# Mutating a minibinder against a Faecalibacterium Fic family protein

The target is a Fic family protein from Faecalibacterium, possibly a single domain of it.

Target sequence: MEPAEPSCDGAQTDLLSYCTVPRIRQEIAAFLGIKTASYAIRQYVLPLVETSKLKMTIPDRPGSPRQTYYKARVFGQSKITACQSYWTGRLFA

Starting binder sequence: SRQEMKDRILEILESRIQSREEIIDFIEDNIDESDAEGRAIIAALRAAIAILESIETYIHENL

The predicted pose of the binder on its target:
């Protein structure tokens, strides 16, 4: 697996943080270091959409060429909780 | 090279997937749920996309 994420800045960088603004498939694939956007989305983004950590701007047309993906909001707490989970999961060093 | 040929095949697959998604998007803007012929065309396009995606995945995981 390519750890392209480390080159994107610091230990806390991850796909959820990158998607705090809506991102198109090509941007997400480039962030992950993967040339094939459709594959990158299926492998890394759709599981996060399925677990409600990312959302689509056009949910009724998941394959739309205009689709973007953004970090799900929960009033007050969502990003803090997700960030803590990653930290306590450790690892990855 | 073998890697260049793999990259070119993947580029073609991505292009075919994207063009079919654009056609689906266009048809969905122009039909409603009562248009059985339009829905059948969309279903055929989605089936083709699934095949293209499975080939793409195979190449990534085995080649």
């Amino acid at each position: 697996m390519e750890p392209a994420e480390p080159s994107c800045d610091g230990a806390q960088t991850d796909l959820l943080s990158y998607c705090t603004v809506p991102r198109i498939r090509q941007e997400i694939a480039a962030f992950l270091g993967i040339k094939t956007a459709s594959y990158a989305i299926r492998q890394y983004v759709l599981p996060l959409v399925e677990t409600s950590k990312l959302k689509m701007t056009i949910p009724d047309r998941p394959g739309s060429p205009r689709q973007t993906y953004y970090k799900a909001r929960v009033f007050g707490q969502s990003k803090i909780t997700a960030c803590q989970s990653y930290w306590t999961g450790r690892l990855f060093a | 090279s073998r890697q260049e040929m793999k990259d070119r095949i993947l580029e073609i697959l991505e292009s075919r997937i994207q063009s079919r998604e654009e056609i689906i998007d266009f048809i969905e803007d122009n039909i409603d749920e009562s248009d059985a012929e339009g829905r059948a065309i969309i279903a055929a396009l989605r089936a083709a996309i699934a095949i293209l995606e499975s080939i793409e995945t195979y190449i990534h995981e085995n080649l």

All structures and binding outcomes here are computed, and none is a measurement.

## E28K

Binder Glu28, on helix 1, meets target Arg61 through packing, a salt bridge and a backbone hydrogen bond. The short version for E28K: predicted binding is far worse, and the starting sequence remains the working design. No reliable bound structure emerges. Losing the salt bridge may contribute, but charge need not be the whole explanation.

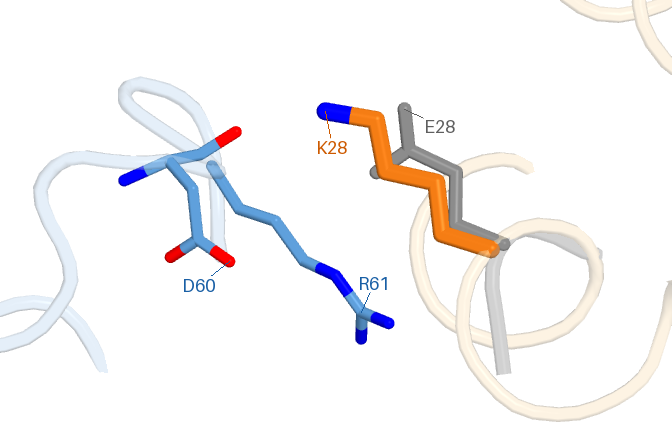
E28K overlaid on the earlier pose, with the old side chain gray, the new one orange, and target Asp60 and Arg61 blue. These views use one predicted model apiece and draw its polar contacts as dashes; some don't hold up in repeat predictions, and the text doesn't count them.

## L10I

Binder Leu10, on helix 1, rests against target Thr36. L10I leaves a much weaker predicted binder and is dropped. The model cannot place this candidate confidently. Isoleucine's branch near the backbone may fit the helix poorly, though the contact hardly explains so large a loss.

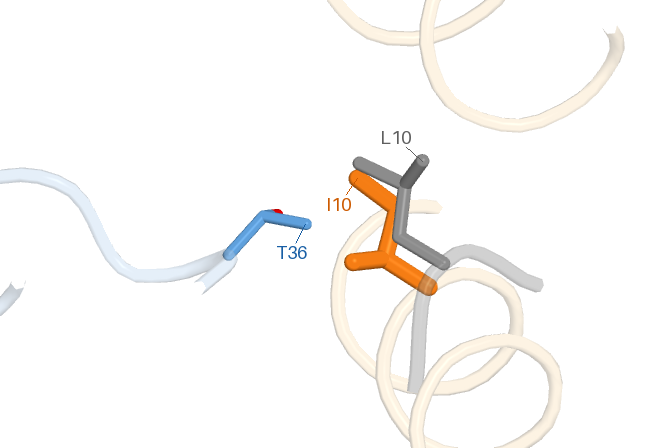
L10I beside target Thr36.

## E56M

Binder Glu56, on helix 2, touches target Tyr39 and forms a salt bridge with target Arg42. Given E56M, the model expects essentially unaltered binding, so the working design stands. Met56 loses the salt bridge and lies against target Thr36 and Tyr39, while binder Glu14 picks up target Ala37. Added packing plausibly offsets the lost charge pair.

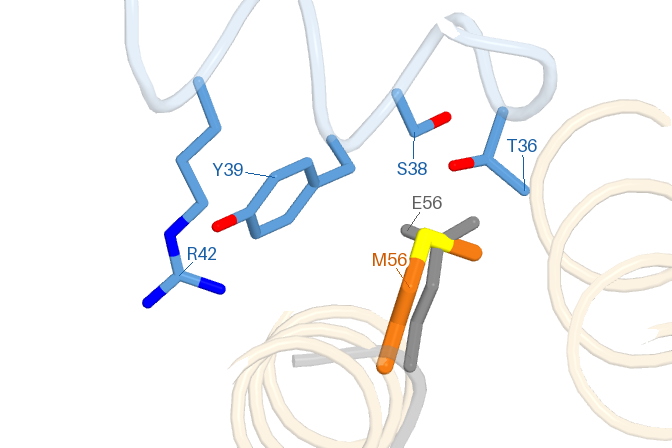
E56M with target Thr36, Ser38, Tyr39 and Arg42.

## E56Q

This candidate swaps the same glutamate, partner of target Tyr39 and Arg42, for its amide. Carrying E56Q, the binder is predicted to bind better than the working design, and replaces it. Gln56 hydrogen-bonds to target Arg42 and the Tyr39 backbone. Binder Glu14 gains target Ala37, binder Glu61 bonds to target Tyr39, and binder Leu10 leaves target Thr36. The amide probably helps because it both donates and accepts hydrogen bonds.

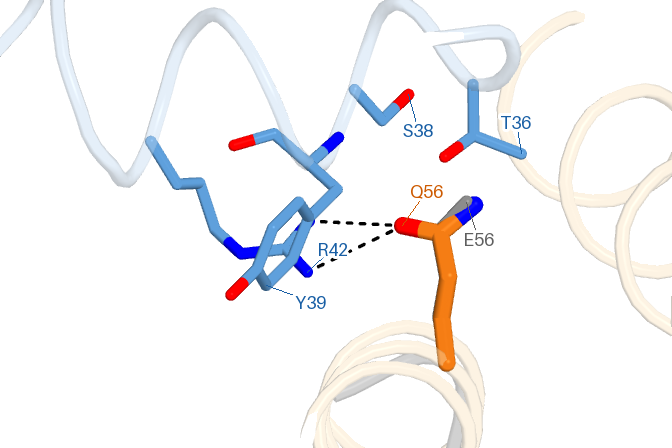
E56Q with target Thr36, Ser38, Tyr39 and Arg42.

## A50S

Binder Ala50, on helix 2, has no consistent contact with the target. All told, the A50S variant is expected to bind about the same, and alanine stays. Ser50 finds no lasting partner either, which likely explains the indifference.

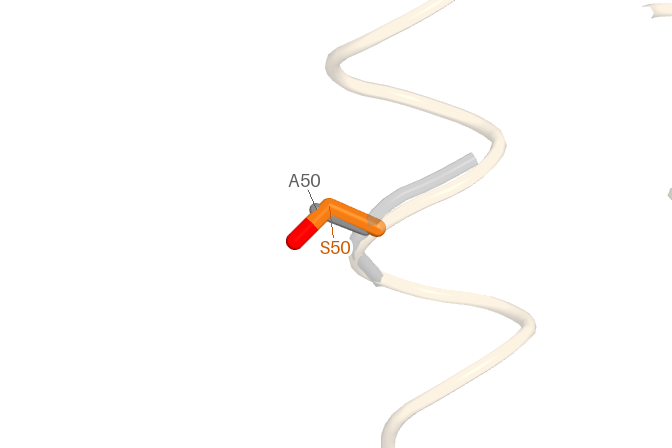
A50S, with no target residue near enough to draw.

## E53F

Binder Glu53, on helix 2, holds target Arg42 by a salt bridge, packing and a backbone hydrogen bond. Carrying E53F, the binder is predicted to attach more firmly, and the mutation joins E56Q in the working design. Phe53 gives up the salt bridge, keeps the other contacts and reaches target Tyr86 and Trp87. Packing among these aromatic rings appears to outweigh the charge pair.

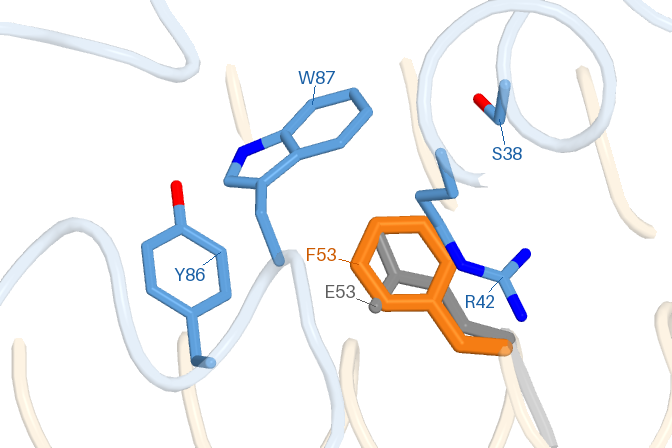
E53F, with the old binder overlaid on the new pose, near target Arg42, Tyr86 and Trp87.

## E14V

Binder Glu14, on helix 1, sits against target Ala37 and Ser38, hydrogen-bonding to the serine's backbone and side chain. The short version for E14V: much worse predicted binding, so Glu14 stays. The modelled complex is too uncertain to read. Valine's side chain cannot form hydrogen bonds, which probably removes an anchor.

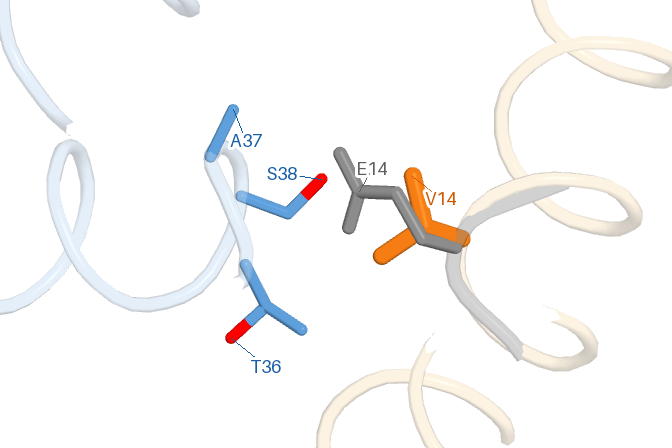
E14V overlaid on the earlier pose, with target Thr36, Ala37 and Ser38.

## F53Q

Binder Phe53 nestles among target Arg42, Tyr86 and Trp87. F53Q leaves the binder weaker in the prediction and is set aside. Gln53 retains the Arg42 contacts but loses both aromatic partners, supporting the idea that phenylalanine's benefit comes from those rings.

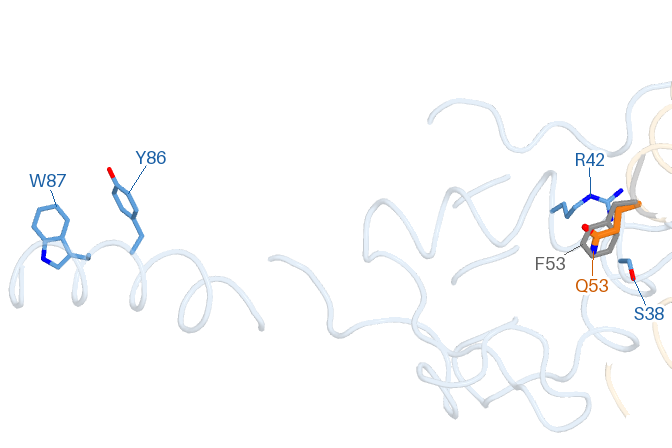
F53Q with target Arg42, Tyr86 and Trp87.

## D29Q

Binder Asp29, on helix 1, forms a salt bridge with Arg61 in a target loop. Given D29Q, the model expects sharply diminished binding, and Asp29 is retained. No dependable bound arrangement appears. A longer, neutral side chain cannot reproduce the charge pair, which may secure this end of the helix.

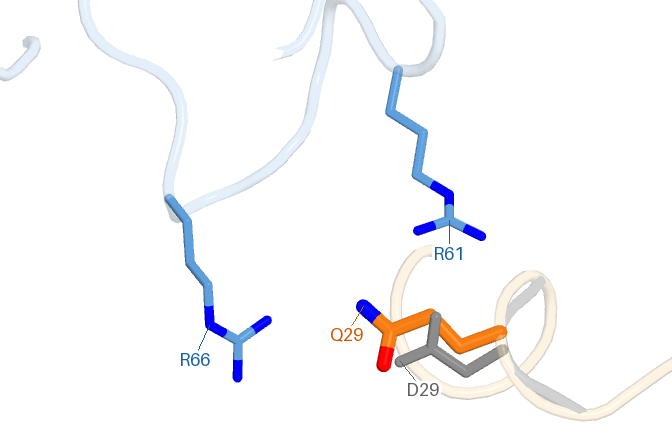
D29Q with target Arg61 and Arg66.

## T57M

Binder Thr57, on helix 2, touches target Tyr39 and hydrogen-bonds to target Arg42. Carrying T57M, the candidate is predicted to bind far worse than the working design and is discarded. Its placement on the target is unresolved. Methionine lacks the hydroxyl and may be too long for this spot.

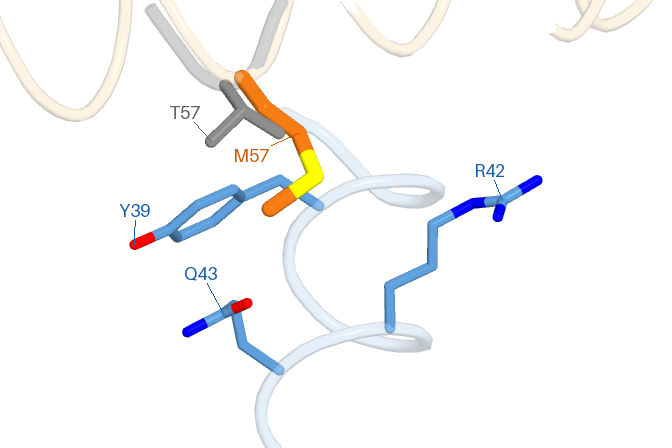
T57M with target Tyr39, Arg42 and Gln43.

## I49T

Binder Ile49, on helix 2, leans on target Tyr86. All told, the I49T variant is modelled as binding more weakly, so isoleucine remains. Thr49 makes no persistent contact, presumably being too small and polar to cover the ring.

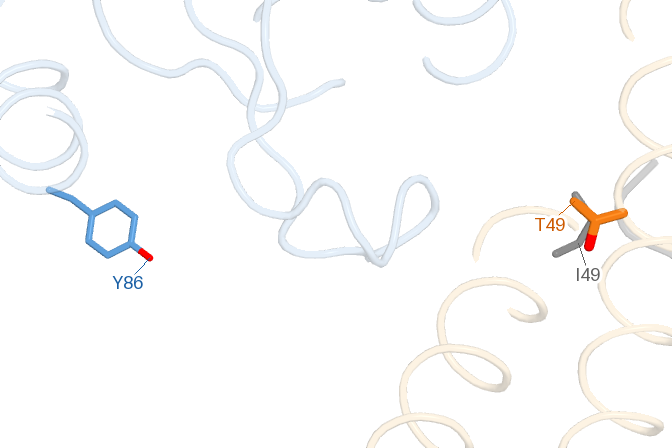
I49T beside target Tyr86.

## E14D

This mutation shortens binder Glu14, which contacts target Ala37 and Ser38, while keeping its charge. Carrying E14D, the binder is expected to attach much less firmly, and the working design is unchanged. Asp14 keeps the hydrogen bonds to target Ser38, but its packing moves to Thr36. Binder Gln56 gains a bond to target Ser38 and loses its bond to the Tyr39 backbone, and binder Thr57 comes off that tyrosine. The shorter reach may shift the binder at helix 2's expense.

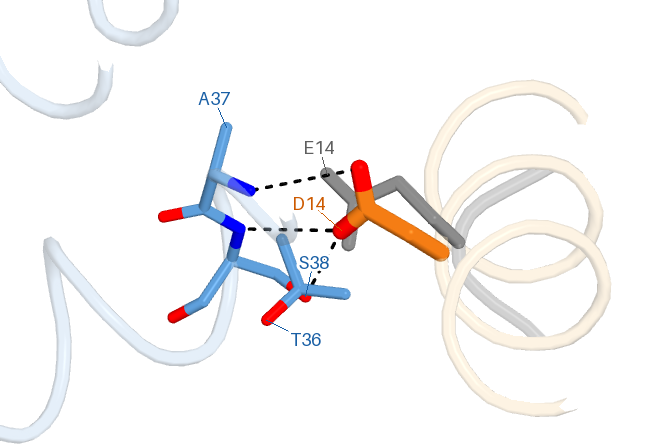
E14D with target Thr36, Ala37 and Ser38.

## E28R

Arginine replaces binder Glu28, which is still salt-bridged to target Arg61. The short version for E28R: little predicted change, so Glu28 stays. Arg28 lies against target Arg61 despite their like charges and hydrogen-bonds to the backbone of target Asp60. That bond may compensate, and the salt bridge looks dispensable. Lysine's result comes from an earlier working design, so the two are not strictly comparable.

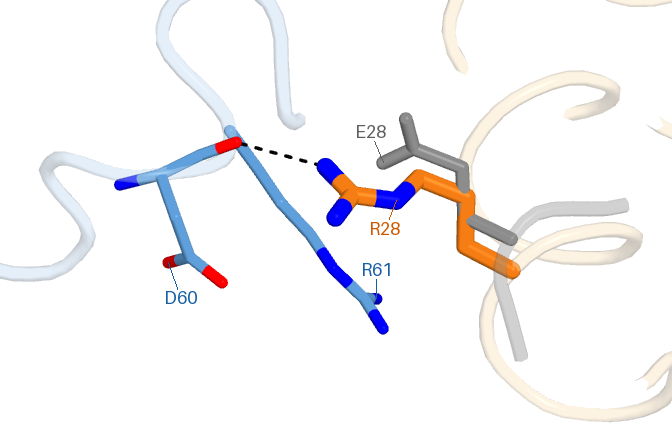
E28R with target Asp60 and Arg61.

## F53D

A short acid replaces binder Phe53, neighbour of target Arg42, Tyr86 and Trp87. F53D leaves a far weaker predicted binder and is not kept. Asp53 retains the Arg42 contacts and adds a salt bridge there, and binder Glu61 settles against target Tyr39. These gains apparently cannot make up for losing target Tyr86 and Trp87.

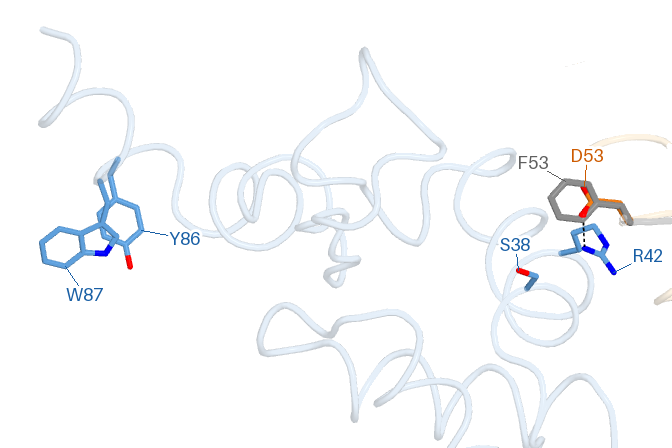
F53D with target Arg42, Tyr86 and Trp87.

## R46L

Binder Arg46, on helix 2, lies along target Cys83 and Tyr86. Given R46L, the model expects diminished binding, and the working design stands. Leu46 holds neither contact, perhaps because its branched side chain lacks the reach.

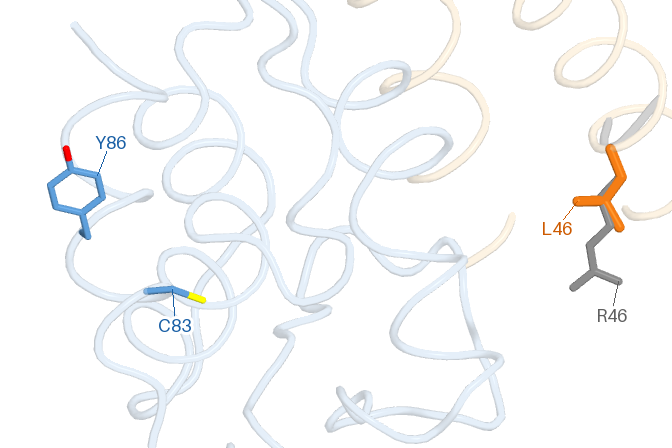
R46L with target Cys83 and Tyr86.

## R46M

Methionine now replaces binder Arg46 beside target Cys83 and Tyr86. Carrying R46M, the binder is predicted to bind better than the working design, and the mutation is adopted. Met46 keeps target Tyr86 but not Cys83, and binder Gln56 gains a hydrogen bond to target Ser38. A flexible, unbranched chain may reach the ring as arginine does, without bringing a charge to it.

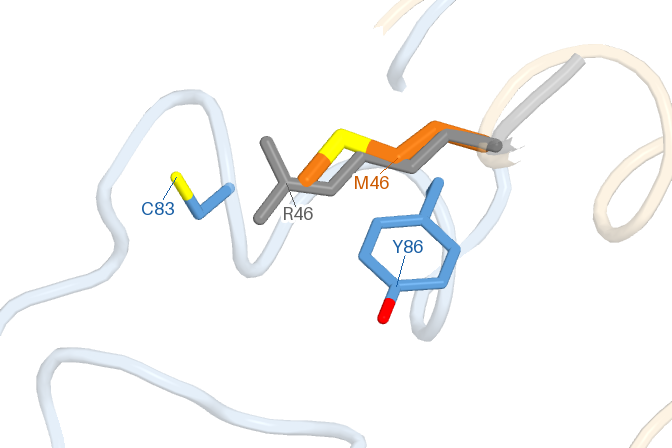
R46M with target Cys83 and Tyr86.

## The resulting design and what the target wants

The best design carries R46M, E53F and E56Q. Its predicted binding is far better than that of the starting sequence, and its interface is modelled with confidence.

Final binder sequence: SRQEMKDRILEILESRIQSREEIIDFIEDNIDESDAEGRAIIAALMAAIAILFSIQTYIHENL

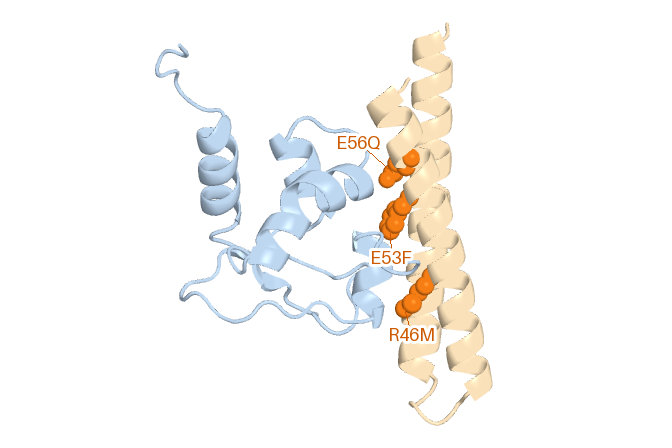
The final complex, with the target pale blue, the binder pale orange, and the R46M, E53F and E56Q side chains as orange spheres.

On binder helix 2, the predictions favor nonpolar side chains that reach target Tyr86: Met46, Ile49 and Phe53, whose ring also meets target Trp87 and Arg42. Further along they favor neutral hydrogen-bonding residues, Gln56 and Thr57, facing target Tyr39 and Arg42.

On helix 1, they favor a full-length glutamate at position 14 for target Ser38 and an aspartate at 29 for target Arg61. Binder Glu21, Glu22, Asp25, His60 and Glu61 also contact the target, but no mutation tests them. Position 28 tolerates arginine, and position 50 tolerates serine in an earlier design, although Ala50 touches target Phe92 in the final one.

The predictions argue against short or polar replacements at binder positions 49 and 53, leucine at 46, shortening 14, glutamine at 29, methionine at 57, lysine at 28 and isoleucine at 10. Around target Arg42, they favor aromatic packing and neutral hydrogen bonds over salt bridges.